# Fitting a nanobody to a DUF7674 domain

A protein surface that mixes charged, polar and oily side chains poses an awkward chemical problem. Covering the oily patches is generally favorable, but covering their charged neighbors strips away water that the binder must somehow replace. Our target, a DUF7674 domain-containing protein from Gammaproteobacteria, offers such a site, with glutamates, asparagines, an arginine and aromatic rings spread over helices and loops.

Every structure and every effect on binding described here comes from computation, not experiment.

Target sequence: MNQVSEYVEKLKAFIPEFPDYWSSEDAAFNFGEDSTVHGVFSDFSTLIVEQLASGTLSNGEQLFSFIESVVAKGGEPANAACTCFLENILNRVPGPIDPNSFVPYLGPNSKEFCRGWDKFTGVKTNGL

Starting nanobody: EVQLLESGGGEVQPGGSLRLSCAASGFTVSKYVMSWYRQAPGKQREWVSEIYPKGITVYAESVKGRFTISRDNAKNTLYLQMSSLRAEDTAVYYCAKIDPRRFRPDPIHWGQGTLVTVKP

The two are predicted to dock like this:
Amino acid sequence: MNQVSEYVEKLKAFIPEFPDYWSSEDAAFNFGEDSTVHGVFSDFSTLIVEQLASGTLSNGEQLFSFIESVVAKGGEPANAACTCFLENILNRVPGPIDPNSFVPYLGPNSKEFCRGWDKFTGVKTNGL
Amino acid sequence: EVQLLESGGGEVQPGGSLRLSCAASGFTVSKYVMSWYRQAPGKQREWVSEIYPKGITVYAESVKGRFTISRDNAKNTLYLQMSSLRAEDTAVYYCAKIDPRRFRPDPIHWGQGTLVTVKP
């Protein structure tokens, strides 16, 4: 069992159709055996950005608590959650995403990363 | 290599319509979040609309009901149908490909833009 399959299965808890999306032609970063956890979080982030932008995300507290647990543990999955999930959300602010839709759910390690990304980009995300 | 080529801009009277096109190459349009942005003289670039791989569309409040984003997957082309145009819609319009794992600080691949001018 590899980390890619493990995270596809874990992320199903937040978007039940995510494994089907990952296996479809719509996924941008599924390269079969060459896939990475970074690619998994990147394709997952596309679906979450869509739900945030359209106001249809219903499990935000649970999702961002899971992301916090991944970020807090460190290692390659934490890097993927930060650079391919949190970053991808922040890059849509300003834009289609209202910061109030996700910032209240961020845990402390996730907030620290997001503040660092705002400092790097020069964007001020409300609530950070 | 990613390329985005906008066209369809021009001068139009208030209340008029224009259709912008964005011909894409180097990637498959339907696999990515595709967006339109605009930049009016003296203002920051602002988000206008986008379409998601599954076909869901979202719009900035200022254009909702007047603009329609769409794509033609066979032509690998993104569109923005603009109607009921107003003076405040005057701007350079940019097609954008959103790449979640790319480039920092700007993860967005931009076209060169096409000018829309709404005249009295």

Residues are numbered sequentially along each chain, without an antibody numbering scheme. In the starting model, the binder's CDR2 loop lies against target V49, E50 and A53, while CDR3 reaches from target F29 to F120. The binder has an E50 of its own, which forms a salt bridge with target R92. Each mutant is compared with the parent sequence, meaning the best design so far.

## 1. Y52A

I'd call Y52A a predicted loser for binding the target. In the parent, this CDR2 tyrosine rests against target V49 and E50. Alanine keeps only a methyl group, and the mutant cannot be placed on the target with confidence. The ring probably covers a stretch of helix that alanine cannot reach.

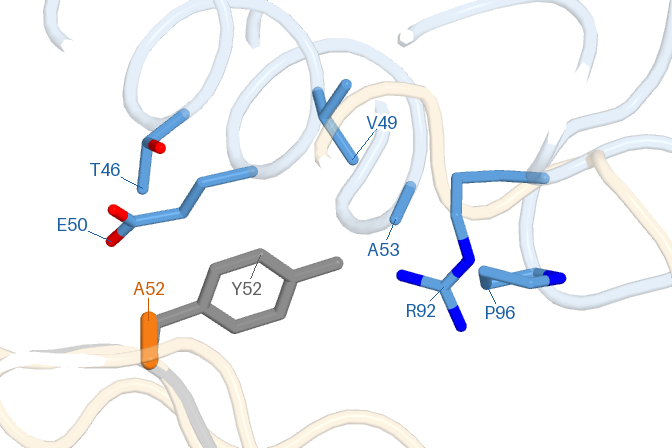
Y52A laid onto the parent's pose near target V49, E50 and A53, with the old side chain gray, the new one orange and target residues blue. These views use one predicted model apiece and draw its polar contacts as dashes; the text follows the consensus of the predictions, so the two can differ.

## 2. K31Y

Under K31Y, the binder's predicted affinity moves downward. The CDR1 lysine only grazes target E25, D26, A27 and A28, and the tyrosine version has no reliable pose. A positive charge may be useful near those acidic residues, or the ring may be hard to accommodate. K31 stays.

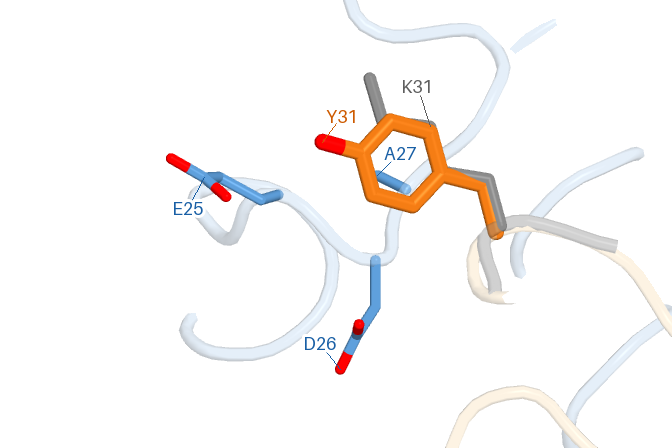
K31Y laid onto the parent's pose, beside target E25, D26 and A27.

## 3. Y32F and Y52P

Carrying Y32F and Y52P, the modelled complex appears less stable than the parent's, and its geometry becomes uncertain. Y32F removes a hydroxyl from the CDR1 ring that lies on target A28. Y52P removes the ring that meets target V49 and E50 and also constrains the backbone. Given mutant 1, I suspect the proline, but the effects cannot be separated here.

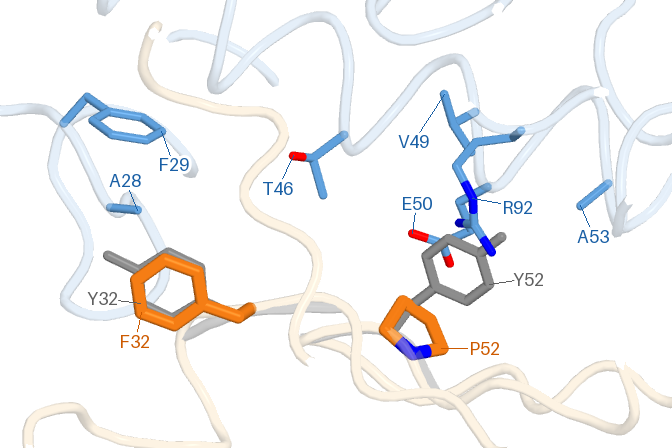
Y32F and Y52P laid onto the parent's pose, with target residues including A28, F29, V49 and E50.

## 4. R104G

With R104G, predicted binding goes up. The CDR3 arginine only brushes target E87, N91 and W117, and glycine makes no lasting contact at all. Binder P100 also stops packing against target N88, so the contacts do not explain the gain. Perhaps shedding a bulky side chain, or gaining glycine's backbone freedom, lets the loop sit more comfortably. R104G joins the parent sequence.

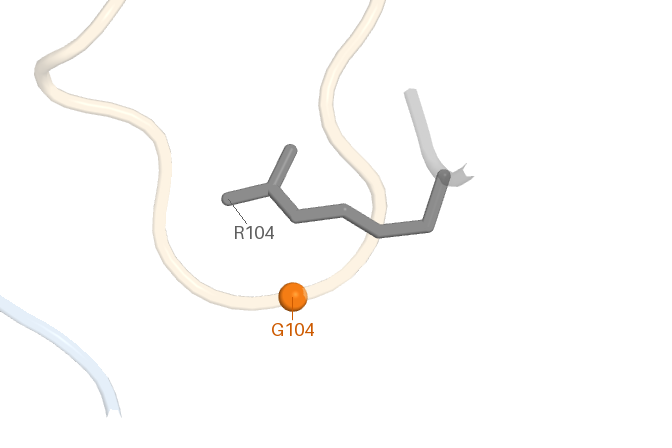
R104G with the old binder laid onto the new pose, and no target residue close enough to be drawn.

## 5. I98E

Per the model, I98E probably lowers affinity by a large margin. This CDR3 isoleucine leans on target R92. Glutamate might look like a natural partner for arginine, yet the mutant has no convincing pose. Binder E50 already pairs with that arginine, so a second acid may add repulsion and a cost for shedding water while removing a nonpolar contact.

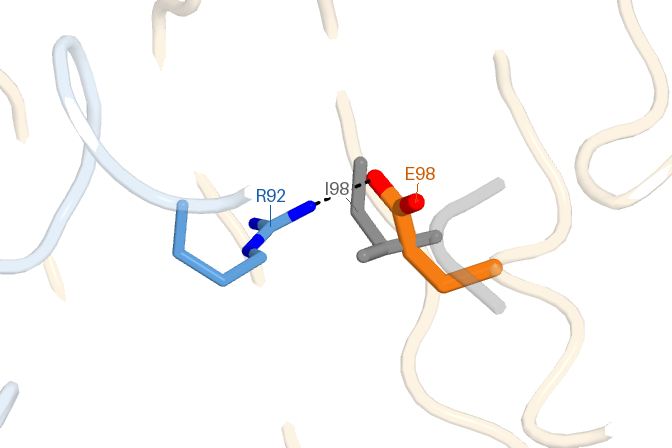
I98E beside target R92.

## 6. S35R and R102N

For the mutant with S35R and R102N, predicted affinity falls steeply, and no dependable complex emerges. Binder S35, in CDR1, sits just within reach of target R92, so an arginine there could bring both crowding and like-charge repulsion. In CDR3, R102N gives up packing and a salt bridge with target E87. This pair alone cannot tell us which change does the harm.

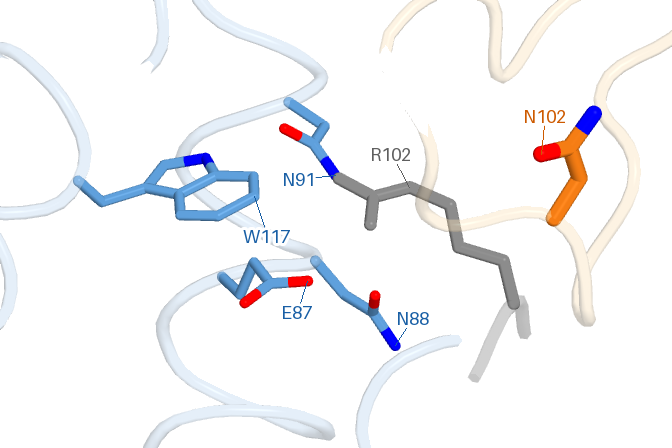
R102N laid onto the parent's pose, near target E87, N88, N91 and W117.

## 7. P100S

I'd call P100S about neutral for predicted binding. The parent's CDR3 proline hydrogen-bonds through its backbone to target N88, whereas serine makes only glancing contact with target F29, S42, T46 and N88. Meanwhile binder P105 gains packing against target W117, which may offset the loss. With no clear benefit, the parent keeps P100.

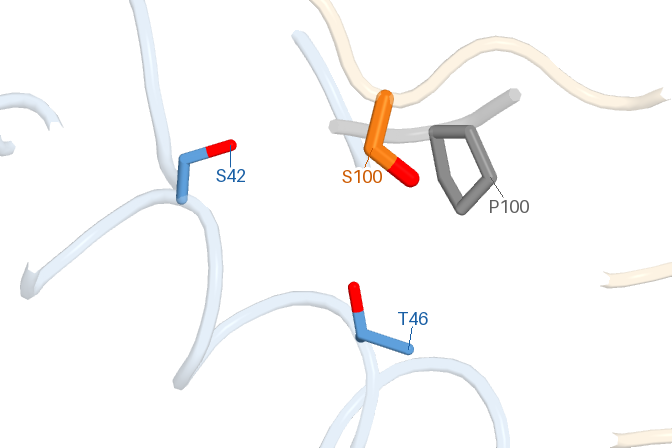
P100S beside target S42 and T46.

## 8. I98R

Under I98R, computed affinity moves sharply downward. The isoleucine's contact with target R92 gives way to a complex that cannot be modelled confidently, plausibly because a long, positive side chain now faces another. Since both charges fare badly at binder position 98, the simplest reading is that this spot needs compact, nonpolar packing.

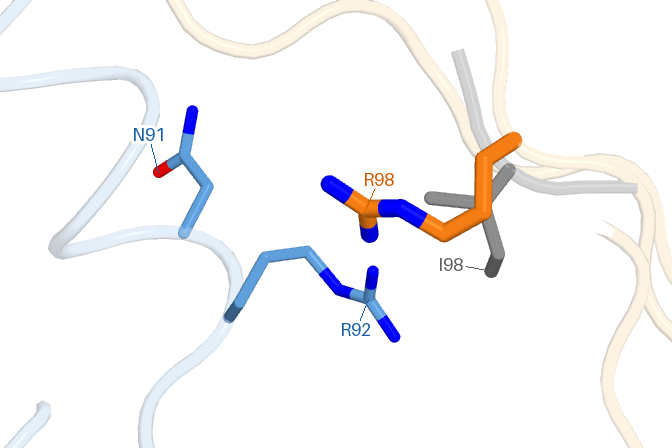
I98R laid onto the parent's pose, next to target N91 and R92.

## 9. Y52N

With Y52N, the predicted complex appears far less stable than the parent's. The tyrosine lies against target E50 in the current parent, and the asparagine mutant finds no settled position. Asparagine can donate hydrogen bonds to a glutamate, but its short amide seems a poor substitute for a broad ring.

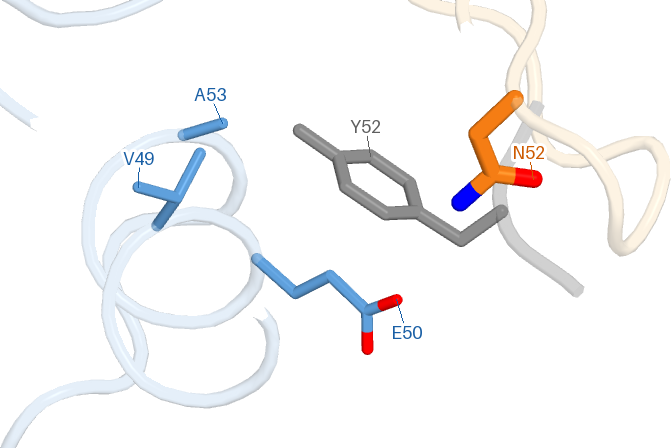
Y52N near target V49, E50 and A53.

## 10. V33W and Y52R

With V33W and Y52R together, predicted binding goes down a long way, and the pose is unresolved. Binder V33, in CDR1, only skims target R92, and tryptophan may be too large for that space. Arginine at binder position 52 could in principle pair with target E50, but it sacrifices the ring that packs there. Either mutation, or both, could be responsible.

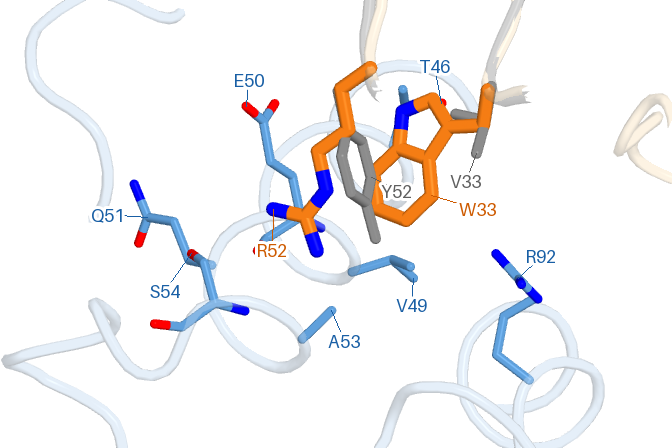
V33W and Y52R laid onto the parent's pose, with target residues including V49, E50, A53 and R92.

## 11. P100H

Per the model, P100H probably leaves affinity about where it is. The backbone hydrogen bond to target N88 is replaced by histidine packing against target T46, and the binder shifts its pose. Together with the serine result, this suggests that position 100 can trade one modest contact for another. The parent is unchanged.

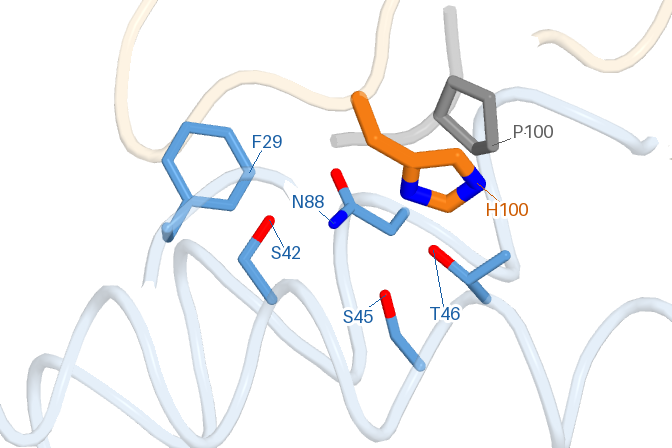
P100H among target F29, S42, S45, T46 and N88.

## 12. R102S

For the R102S mutant, predicted affinity stays roughly level. The arginine's packing and salt bridge with target E87 disappear, leaving a serine in faint contact with target H38, T83 and C84. Salt bridges can be worth little when water solvates both partners well, which may be the case here. This also makes S35R the likelier culprit in mutant 6, although serine is not asparagine. R102 stays.

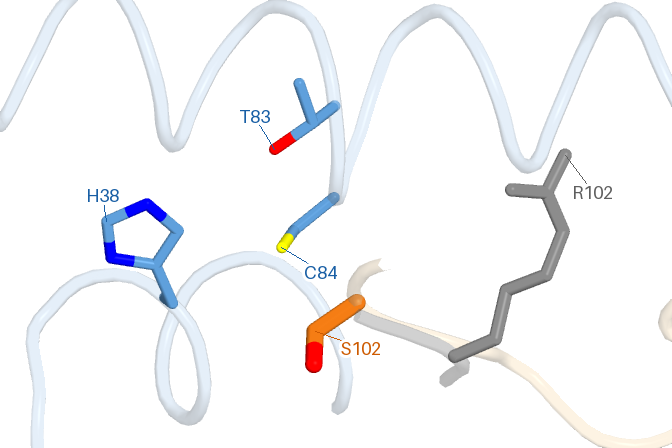
R102S near target H38, T83 and C84, with the old binder laid onto the new pose.

## 13. K54S and R101N

I'd call K54S with R101N a big winner for predicted binding. In CDR2, a lysine that hardly reaches target E50 becomes a serine that hydrogen-bonds to it. In CDR3, asparagine keeps the packing against target F29 that arginine provided. The pose shifts, and binder P100 loses its backbone hydrogen bond to target N88.

A short hydroxyl side chain may meet the glutamate at less cost than a flexible lysine, but neither mutation is tested alone, so the credit belongs to the pair. Both join R104G in the parent sequence.

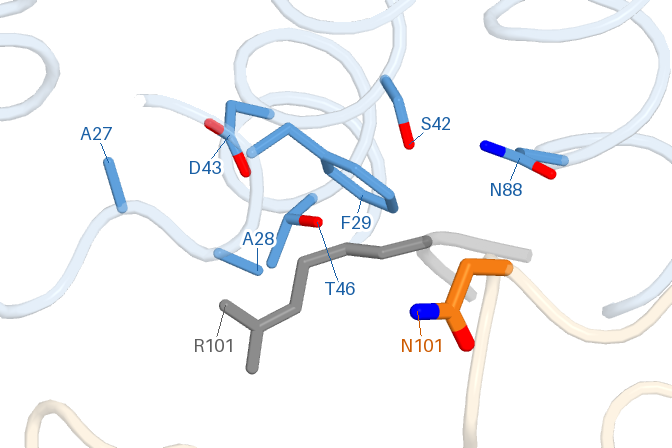
R101N with target residues including A28, F29, S42 and N88.

## 14. P107I

Under P107I, predicted affinity moves strongly upward. The CDR3 proline rests on target N91, while the isoleucine has no persistent target contact. The new contacts appear elsewhere as the pose shifts: binder R102 packs against target F31, binder P105 meets target E87, and binder D106 makes a backbone hydrogen bond to target N88. Removing proline's constraint may let the rest of the loop fit better. P107I is carried forward.

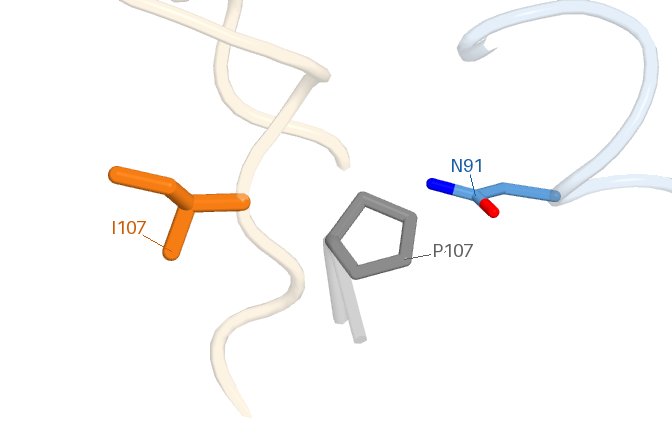
P107I beside target N91.

## 15. G104L

Carrying G104L, the modelled complex appears much less stable than the parent's. Glycine lightly touches target T83 and C84, and leucine manages only a slight contact with target C84, a difference too small to explain the drop. With both arginine and leucine ranking below glycine, this part of CDR3 probably needs a tight approach or a backbone shape that larger residues resist.

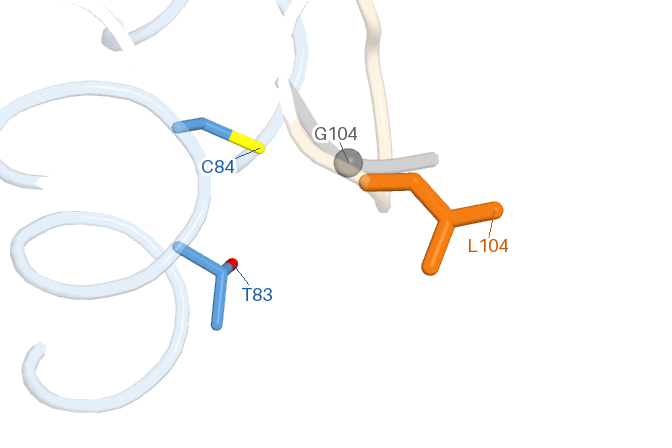
G104L beside target T83 and C84.

## 16. Y52M

With Y52M, predicted binding goes down heavily. Methionine still lies against target E50, as tyrosine does, so the contact partner alone does not account for the result. A flexible chain probably cannot reproduce the flat, rigid surface of the ring, and tyrosine's hydroxyl may matter too. The parent keeps Y52.

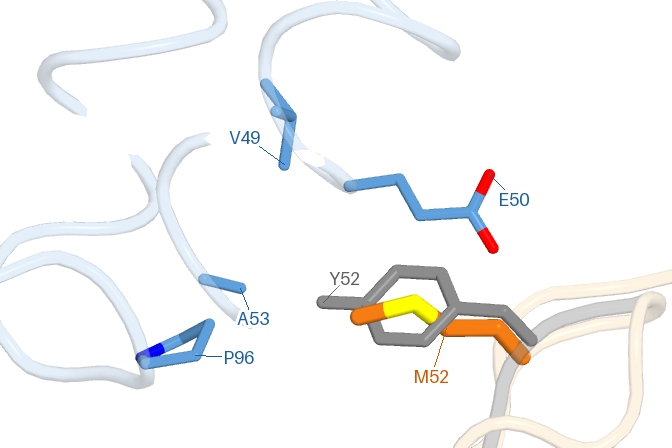
Y52M near target V49, E50, A53 and P96.

## The resulting design

The best design is mutant 14, which carries K54S, R101N, R104G and P107I. It is predicted to bind far better than the starting nanobody, and its interface is modelled with confidence.

Final sequence: EVQLLESGGGEVQPGGSLRLSCAASGFTVSKYVMSWYRQAPGKQREWVSEIYPSGITVYAESVKGRFTISRDNAKNTLYLQMSSLRAEDTAVYYCAKIDPNRFGPDIIHWGQGTLVTVKP

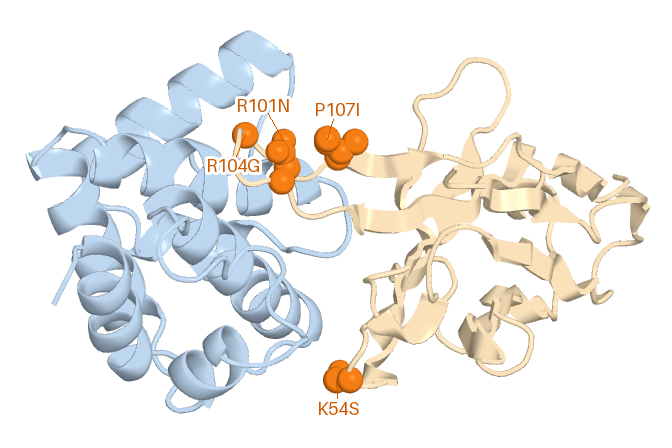
The whole final complex, with the target pale blue, the binder pale orange and the side chains that differ from the start shown as orange spheres.

## What this target wants from a binder

Around target R92, the predictions favor a salt bridge from binder E50 alongside nonpolar packing from binder I98. Either charge at position 98 is strongly disfavored. Large residues at binder positions 33 and 35 also look risky, though that evidence comes only from double mutants.

At target E50, they favor a tyrosine at binder position 52, which outranks every replacement tried, with a hydrogen bond from binder S54 nearby. Binder V58 covers target A53 and S54, and binder W47 covers target G95 and P96. Like binder E50, these two are never mutated, so their importance is inferred from structure alone.

In CDR3, the predictions seem to favor loop shape over added charge, with glycine at 104 and isoleucine in place of proline at 107. In that setting, binder P100 and R102 cover the target's A28, F29 and F31 patch, and binder P105 lies against target E87 and W117. Binder N101 and D106 hydrogen-bond to target S42 and N88, respectively. Positions 100 and 102 tolerate substitution, at least in the earlier parent where they are tested. The changes to avoid, by these predictions, are charge at 98, bulk at 104 and loss of the tyrosine at 52.